# Side-chain chemistry of a minibinder against a YtkA-like protein

A protein surface that mixes exposed methionine and leucine with charged groups and open backbone poses a chemical problem: a binder must cover the nonpolar patches while replacing the hydrogen bonds that polar atoms make to water. The strands and loops of this site, on a YtkA-like protein from Bacilli, form such a surface.

Target sequence: MFKKRNLALLLGSVLLLAACNGDEETEESDEHQGHDQDHDSSEVAMLEVEIDMPDTATAGESIEIGAHVTYDGEDETEADQVEFEIKLDDESLDSIVAEHTEDGNYVIEYTFEDTGEYEVIAHTDAHSLHTMPNQTITVED

Starting binder, a helical miniprotein of 82 residues: SLLEEFERFLKDFRRALRRESRISSEDAYERFFREELGDFFRRYPRIGRLYRREKRKVPGDLPFSQELQIIYQRIRRRLRAQ

Computed backbone of the complex, before any changes:
Amino acid sequence: MFKKRNLALLLGSVLLLAACNGDEETEESDEHQGHDQDHDSSEVAMLEVEIDMPDTATAGESIEIGAHVTYDGEDETEADQVEFEIKLDDESLDSIVAEHTEDGNYVIEYTFEDTGEYEVIAHTDAHSLHTMPNQTITVED
Amino acid sequence: SLLEEFERFLKDFRRALRRESRISSEDAYERFFREELGDFFRRYPRIGRLYRREKRKVPGDLPFSQELQIIYQRIRRRLRAQ
Repeated sequence: MFKKRNLALLLGSVLLLAACNGDEETEESDEHQGHDQDHDSSEVAMLEVEIDMPDTATAGESIEIGAHVTYDGEDETEADQVEFEIKLDDESLDSIVAEHTEDGNYVIEYTFEDTGEYEVIAHTDAHSLHTMPNQTITVED
Repeated sequence: SLLEEFERFLKDFRRALRRESRISSEDAYERFFREELGDFFRRYPRIGRLYRREKRKVPGDLPFSQELQIIYQRIRRRLRAQ
């Protein structure tokens, strides 16, 4: 629950509000730079993870679940940890640490025992960063 | 250093995140992060000010995990430049 505001806290210190206002609006004075407003966000290195698994699987059959990890657009072969979490209906069924195979790919073998709509989350740590993409897989008879 | 304390906090947070079996979405991740931040920002108010400054500059439509990556790296850059 967020709180809108409490007007009863207004005091005779109203004059100080004017001094605080100036600093918040100076961020728009960046006119002599380029005109590309997204320049700073595009220049930071990003940890990115793509889950590689089929959209569907057959219960009782082993499949391969993978994650391709990149940092600053390059394959990340030394992630601190890639861990796949397997969930069904808010219940975490398994958490499995994957090993690097090659070219930034981290892979496990997994068998879904029962039918259902599962969520697979790839918890990935590297370069003091964390990301946790998820992808759904439908398991059928 | 201040950066090392922030990096340690992030490492401890990631460890705690993995123990929480109900964190499976970006919104849940952000809520859990905010719960853990309060004590850290009270202990290190300079990081709290930097965090809020950099957060205002990040596009509002990014997943929180990507937003946090940007904020951390900009804070790291500022603290290393000192």

All structures and outcomes described here come from computation, and none has been measured in an experiment. Each variant carries mutations in the binder and is compared with the parent sequence, meaning the best design up to that point.

## Helices 1 and 4

Arg18Glu + Arg74Lys gives a large predicted loss. In the parent sequence, Arg18 on helix 1 lies against target Gln81 and forms a salt bridge with target Asp125, while Arg74 on helix 4 touches target Asp40. The variant has no reliable placement on the target. Repulsion between Glu18 and the aspartate is conceivable, but the effects of the mutations cannot be separated here.

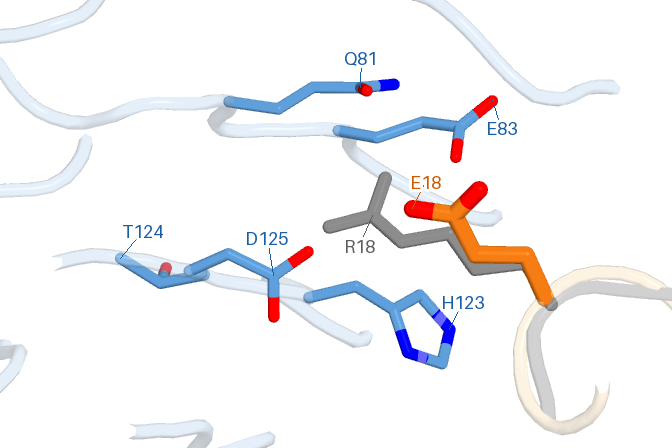
Arg18Glu, overlaid on the parent pose near target Gln81, His123 and Asp125, with the old side chain in gray, the new one in orange and target residues in blue. Dashes in these pictures mark polar contacts in a single prediction; some don't hold up in repeat predictions, and the text doesn't count them.

Glu7Tyr produces a predicted loss. Glu7, on helix 1, has no lasting contact with the target, whereas the tyrosine reaches target Ser128 and the binder shifts. An added contact need not improve a design, perhaps because accommodating it disturbs the fit elsewhere.

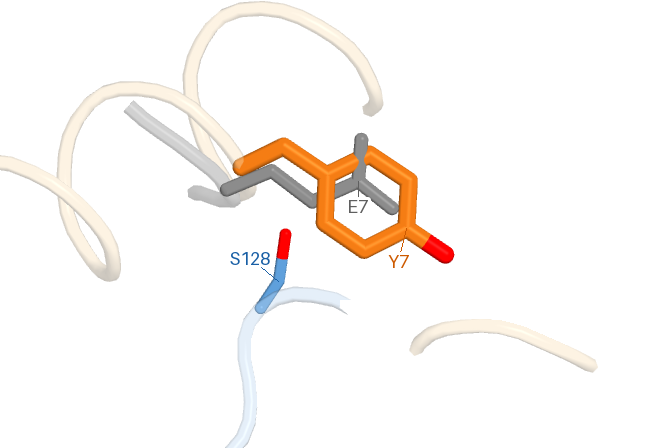
Glu7Tyr beside target Ser128, with the parent binder overlaid on the new pose.

With Arg14Tyr + Gln69Arg, the predicted loss is large. Binder Arg14 originally pairs with target Asp125, touches His130 and hydrogen-bonds to the Ser128 backbone. Binder Gln69 sits among target Met46, Leu47 and Leu129, bonding to the Leu47 backbone. Polar anchors on both helices change together, which may explain why no dependable complex emerges.

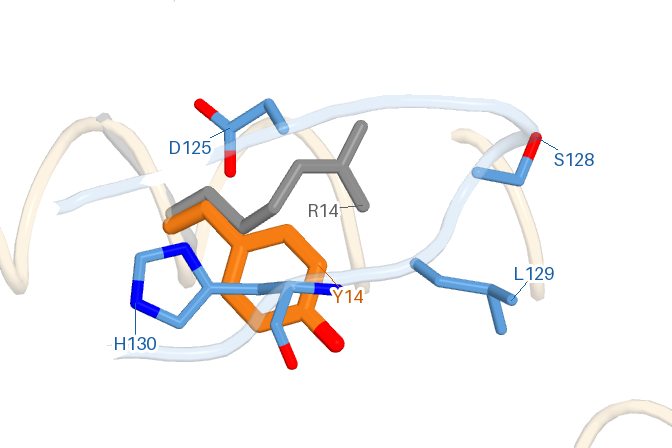
Arg14Tyr, overlaid on the parent pose, with target Asp125, Ser128, Leu129 and His130.

## Helix 2 and the loop before helix 4

Phe40Leu gives a large predicted gain and is carried into the parent sequence. Neither side chain at this helix 2 position makes steady contact with the target, but the pose changes. Binder Leu10 now meets target Ser128, and binder Arg76 and Arg77 hydrogen-bond to the backbones of target His127 and Glu43, respectively. In exchange, binder Arg14, Ser24 and Tyr72 give up their respective contacts with target His130, Lys87 and Ser128. The effect appears indirect: a smaller hydrophobic residue may let the helices settle differently against the site.

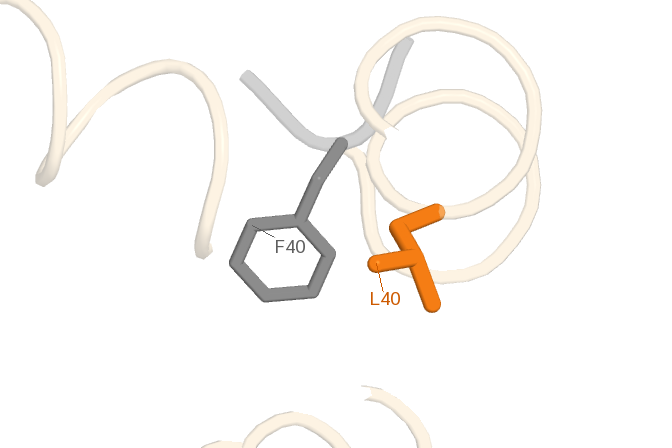
Phe40Leu, with no target residue near enough to be drawn.

Pro63Tyr brings a large predicted loss. The loop proline has no stable target partner, while the tyrosine contacts Lys4 and Leu7 near the target's N-terminus. The binder moves, and its Ile23 gains contact with target Met132. The aromatic ring may favor a poorer arrangement by reaching outside the main site.

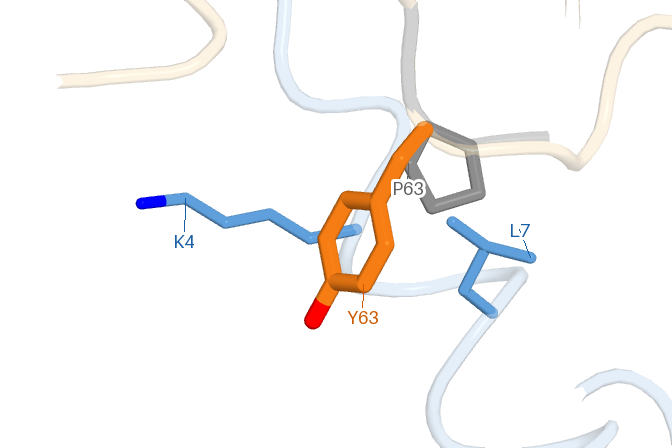
Pro63Tyr with target Lys4 and Leu7, the parent binder overlaid on the new pose.

## Around target Ser128 and Leu129

Arg14Tyr, now on its own, results in a large predicted loss. In this parent sequence Arg14 rests against target Ser128; the tyrosine only grazes target Ser128, Leu129 and His130 in an altered pose. A rigid ring seems a poor substitute for a flexible, positively charged side chain beside this loop.

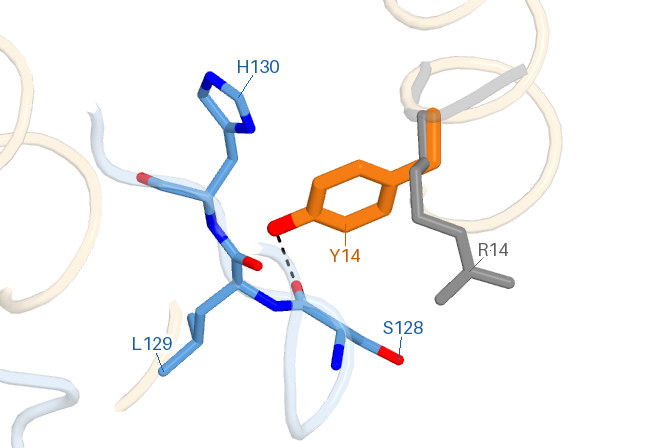
Arg14Tyr with target Ser128, Leu129 and His130, the parent binder overlaid on the new pose.

For Gln69Met + Arg77Lys, the outcome is a large predicted loss, with no well-defined pose. Methionine could suit the nonpolar neighbors of Gln69 but lacks the amide that bonds to target Leu47. Arg77 engages target Glu43 through a backbone hydrogen bond and a salt bridge, and lysine keeps the charge without the same geometry. Either change could be responsible.

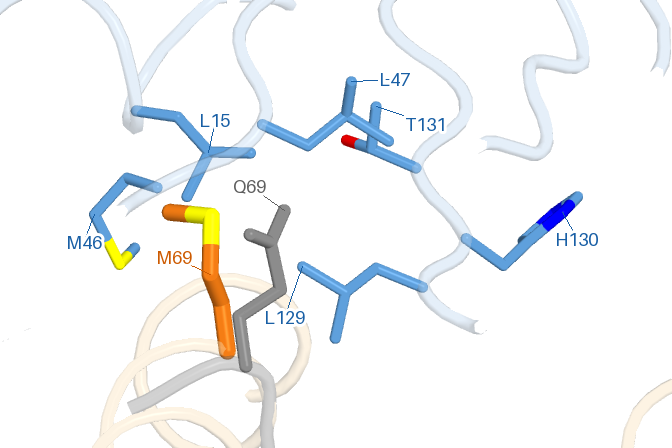
Gln69Met, overlaid on the parent pose, near target Met46, Leu47 and Leu129.

Leu10Val leads to a large predicted loss. Leu10 lies against target Ser128, and the valine variant cannot be placed with confidence. Valine is shorter and branches at its beta carbon, so it may both fall short of the target loop and destabilize helix 1.

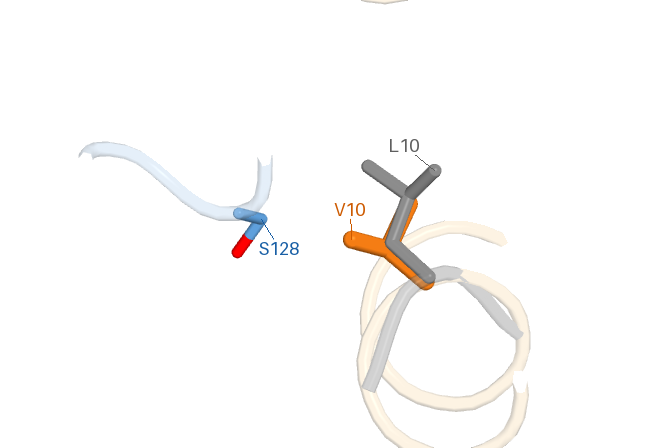
Leu10Val, overlaid on the parent pose, beside target Ser128.

## The loop after helix 1 and the end of helix 4

Ile23Val + Arg78Glu yields a predicted gain, and both mutations join the parent sequence. Loop residue 23 brushes target His123 and Met132 before and after, and residue 78 on helix 4 has no persistent target contact in either form. The pose shifts, but the contacts do not explain the gain or show which mutation supplies it.

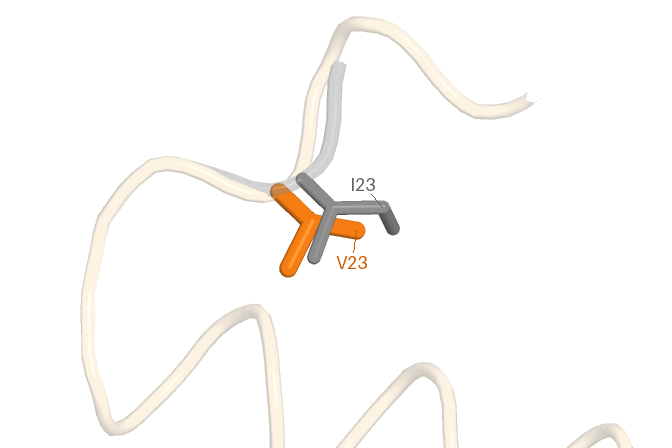
Ile23Val, with no target residue close enough to appear.

## Polar contacts of helices 4 and 1

Gln73Leu + Arg76Tyr incurs a large predicted loss. Binder Gln73 lies against target Val44 and Leu129 while hydrogen-bonding to Tyr71 and the Ala45 backbone. Binder Arg76 bonds to target Ser128 and the His127 backbone. Leucine has no polar tip and tyrosine cannot mimic a guanidinium group, which plausibly accounts for the lack of a settled pose.

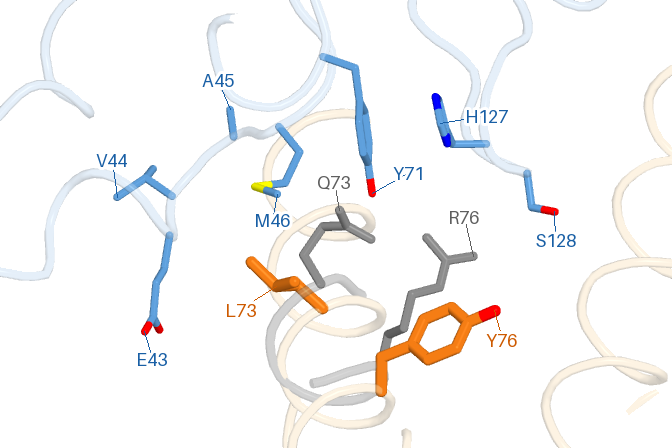
Gln73Leu + Arg76Tyr with target Val44, Ala45, Tyr71, His127 and Ser128.

Leu10Gln + Gln66Asp shows a large predicted loss and leaves the binder's position uncertain. Leu10 previously touches target Ser128, and Gln66 skims target Met46. Giving up a nonpolar contact could matter, as could placing aspartate, a short acid, in helix 4.

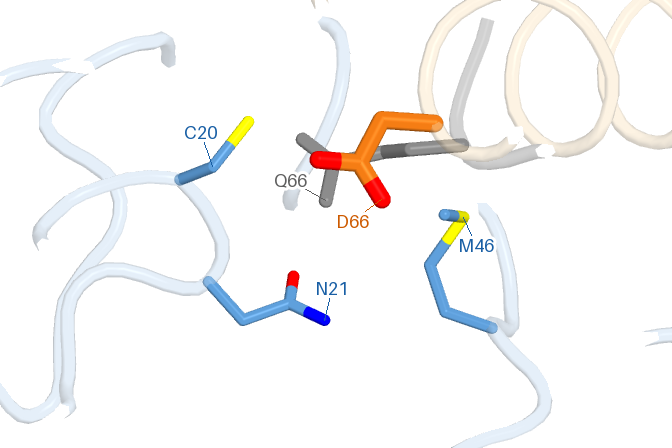
Gln66Asp, overlaid on the parent pose, with target Cys20, Asn21 and Met46.

The single mutation Arg76His causes a large predicted loss, with no credible pose. Histidine is shorter than arginine and mostly uncharged at neutral pH, so it probably cannot maintain the hydrogen bonds to target His127 and Ser128. This variant shows that position 76 matters by itself.

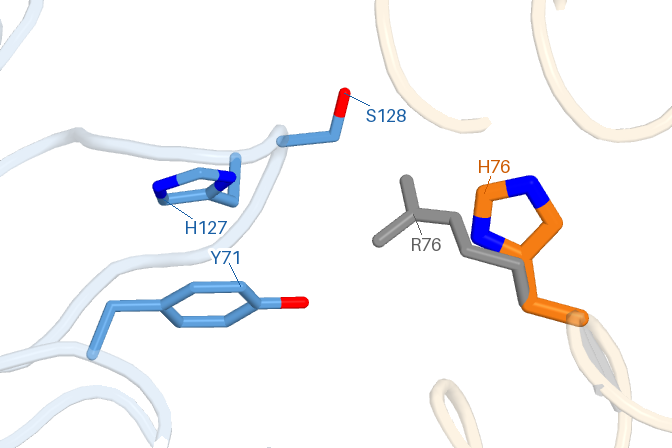
Arg76His, overlaid on the parent pose, with target Tyr71, His127 and Ser128.

Arg18Glu alone leaves the prediction essentially unchanged and is not retained. The salt bridge to target Asp125 disappears, the pose shifts, and binder Arg14 loses its hydrogen bond and packing with target Ser128. The bridge therefore appears dispensable here. This casts doubt on repulsion as the cause of the Arg18Glu + Arg74Lys loss, although the parent sequence has since changed.

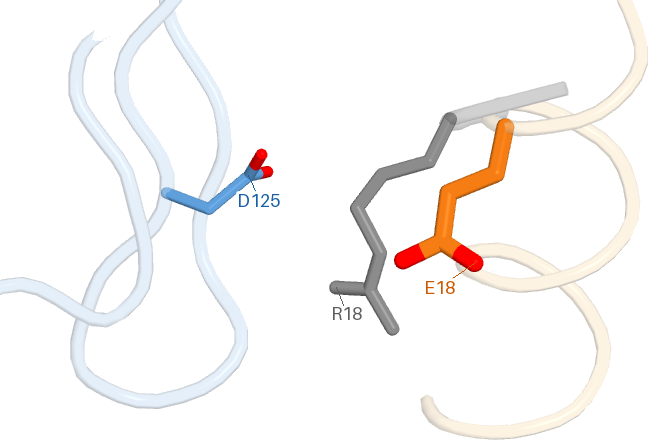
Arg18Glu beside target Asp125.

Combining Gln66Glu + Gln73Lys gives a large predicted loss. Gln66 has only a glancing contact with target Met46, whereas Gln73 bonds to target Ala45 and Tyr71. No trustworthy complex is obtained. Lysine may put a charge too close to target Val44 and Leu129, and the glutamate may be repelled by target Glu48.

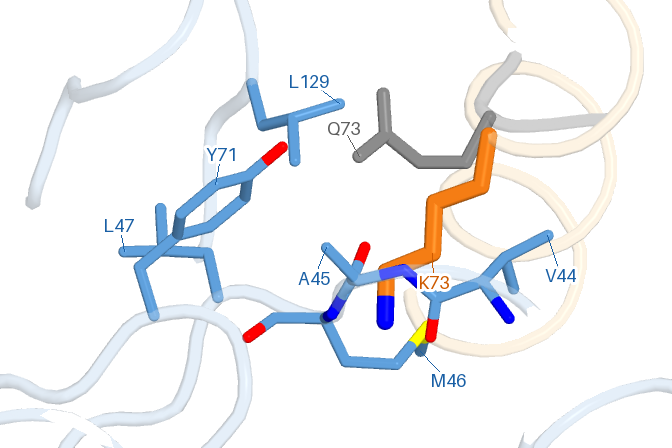
Gln73Lys, overlaid on the parent pose, near target Val44, Ala45, Tyr71 and Leu129.

## The edges of the interface

Ser25Val + Arg74Gln comes out as a large predicted loss, without a defined pose. Loop residue Ser25 makes only marginal contact with target Met132, as Arg74 does with target Ser41 and Val44. Such light contacts do not explain the result. Both variants that alter Arg74 fare badly, but neither isolates it.

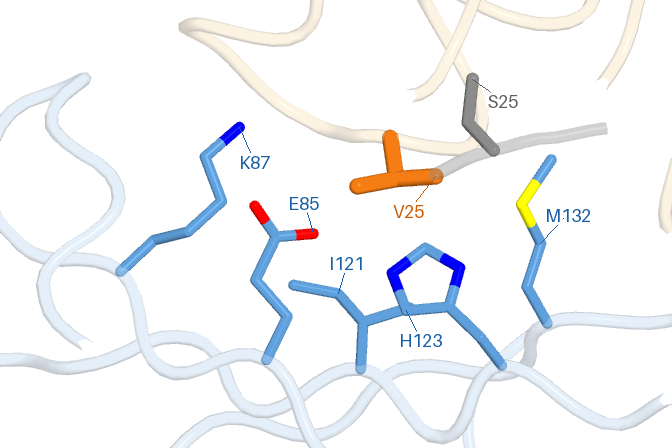
Ser25Val with target Glu85, Lys87, Ile121, His123 and Met132.

Under Leu10Glu + Arg18Gln, there is a large predicted loss and no reliable docking. The original residues contact target Ser128 and Asp125, respectively. Because position 18 tolerates charge reversal and Leu10Val alone is damaging, removal of the leucine is the likelier cause.

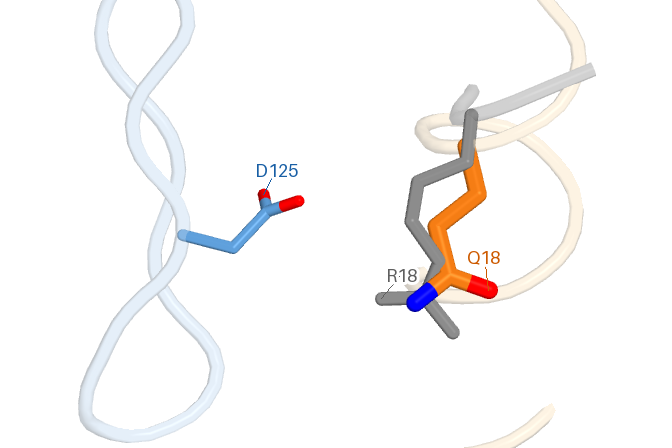
Arg18Gln, overlaid on the parent pose, beside target Asp125.

## Around target Met46

Gln69Met + Arg76Gln registers a large predicted loss, and its placement is unresolved. Methionine cannot reproduce the amide's bond to the backbone of target Leu47, and glutamine at 76 may be too short to reach that of target His127. Helix 4 thus probably loses support on both sides of the site.

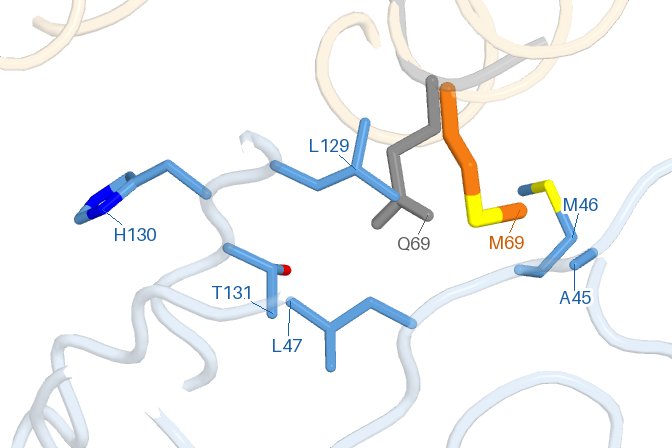
Gln69Met, overlaid on the parent pose, near target Ala45, Met46, Leu47 and Leu129.

Pro63Leu + Gln66Arg delivers a predicted gain and becomes the parent sequence. Where Gln66 only skims target Met46, Arg66 lies against it and forms a salt bridge with target Glu48. Leu63, like the proline, has no steady target contact. The pose adjusts, and binder Arg76 loses its bond to target Ser128. Arginine's aliphatic stem and charged tip suit a methionine beside an acid, though a contribution from Leu63 cannot be excluded.

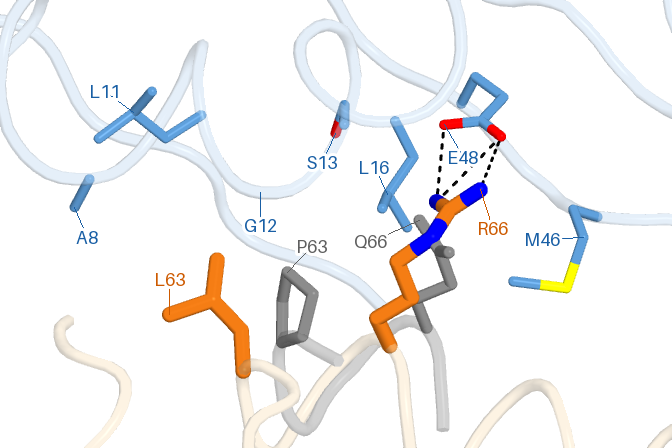
Pro63Leu + Gln66Arg with target residues including Leu11, Leu16, Met46 and Glu48.

## Near target Glu85

Arg22Gly + Glu67Gln is predicted to be about neutral, so the parent sequence stays. Glycine removes a faint loop contact with target Glu85, and residue 67 on helix 4 has no regular target partner before or after. The pose moves, but neither original side chain appears essential.

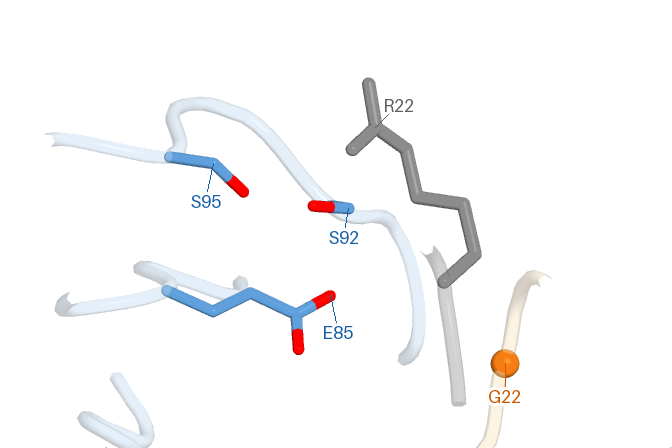
Arg22Gly with target Glu85, Ser92 and Ser95.

## The interface as a whole

The best design carries Ile23Val + Phe40Leu + Pro63Leu + Gln66Arg + Arg78Glu. It represents a large predicted gain over the start, and its interface is modelled with confidence.

Final sequence: SLLEEFERFLKDFRRALRRESRVSSEDAYERFFREELGDLFRRYPRIGRLYRREKRKVPGDLLFSRELQIIYQRIRRELRAQ

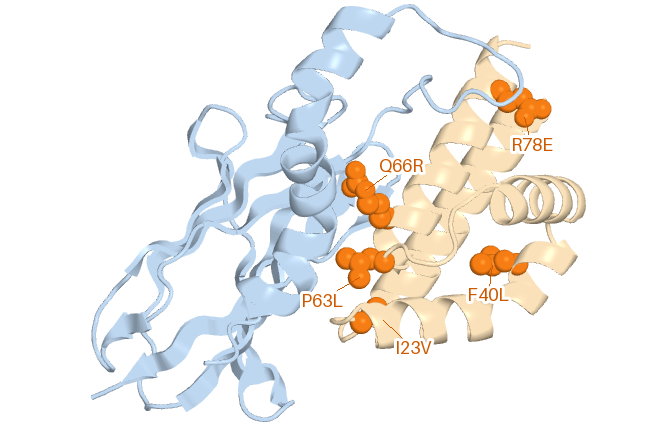
The final complex, with the target in pale blue, the binder in pale orange and side chains that differ from the start as orange spheres.

The predictions favor a helix 4 whose long polar side chains cover nonpolar surface and bond to target backbone. Binder Gln69 and Gln73 address target Leu47 and Ala45, while binder Arg76 and Arg77 reach target His127 and Glu43. Binder Arg66 spans target Met46 and Glu48, and binder Ile70 and Tyr72 cover target Met46 and Leu129.

On helix 1, they favor leucine at 10 and arginine at 14, both against target Ser128. Binder Leu17 and Tyr29 contact target His130, although neither is varied. Away from the interface, leucine is preferred to phenylalanine at 40, and the salt bridge from binder Arg18 appears optional.

The changes most clearly disfavored are valine at 10, histidine at 76 and tyrosine at 7, 14 or 63. Replacing the amides at 69 and 73, or placing an acid at 66, also accompanies large predicted losses, although that evidence comes only from paired mutations.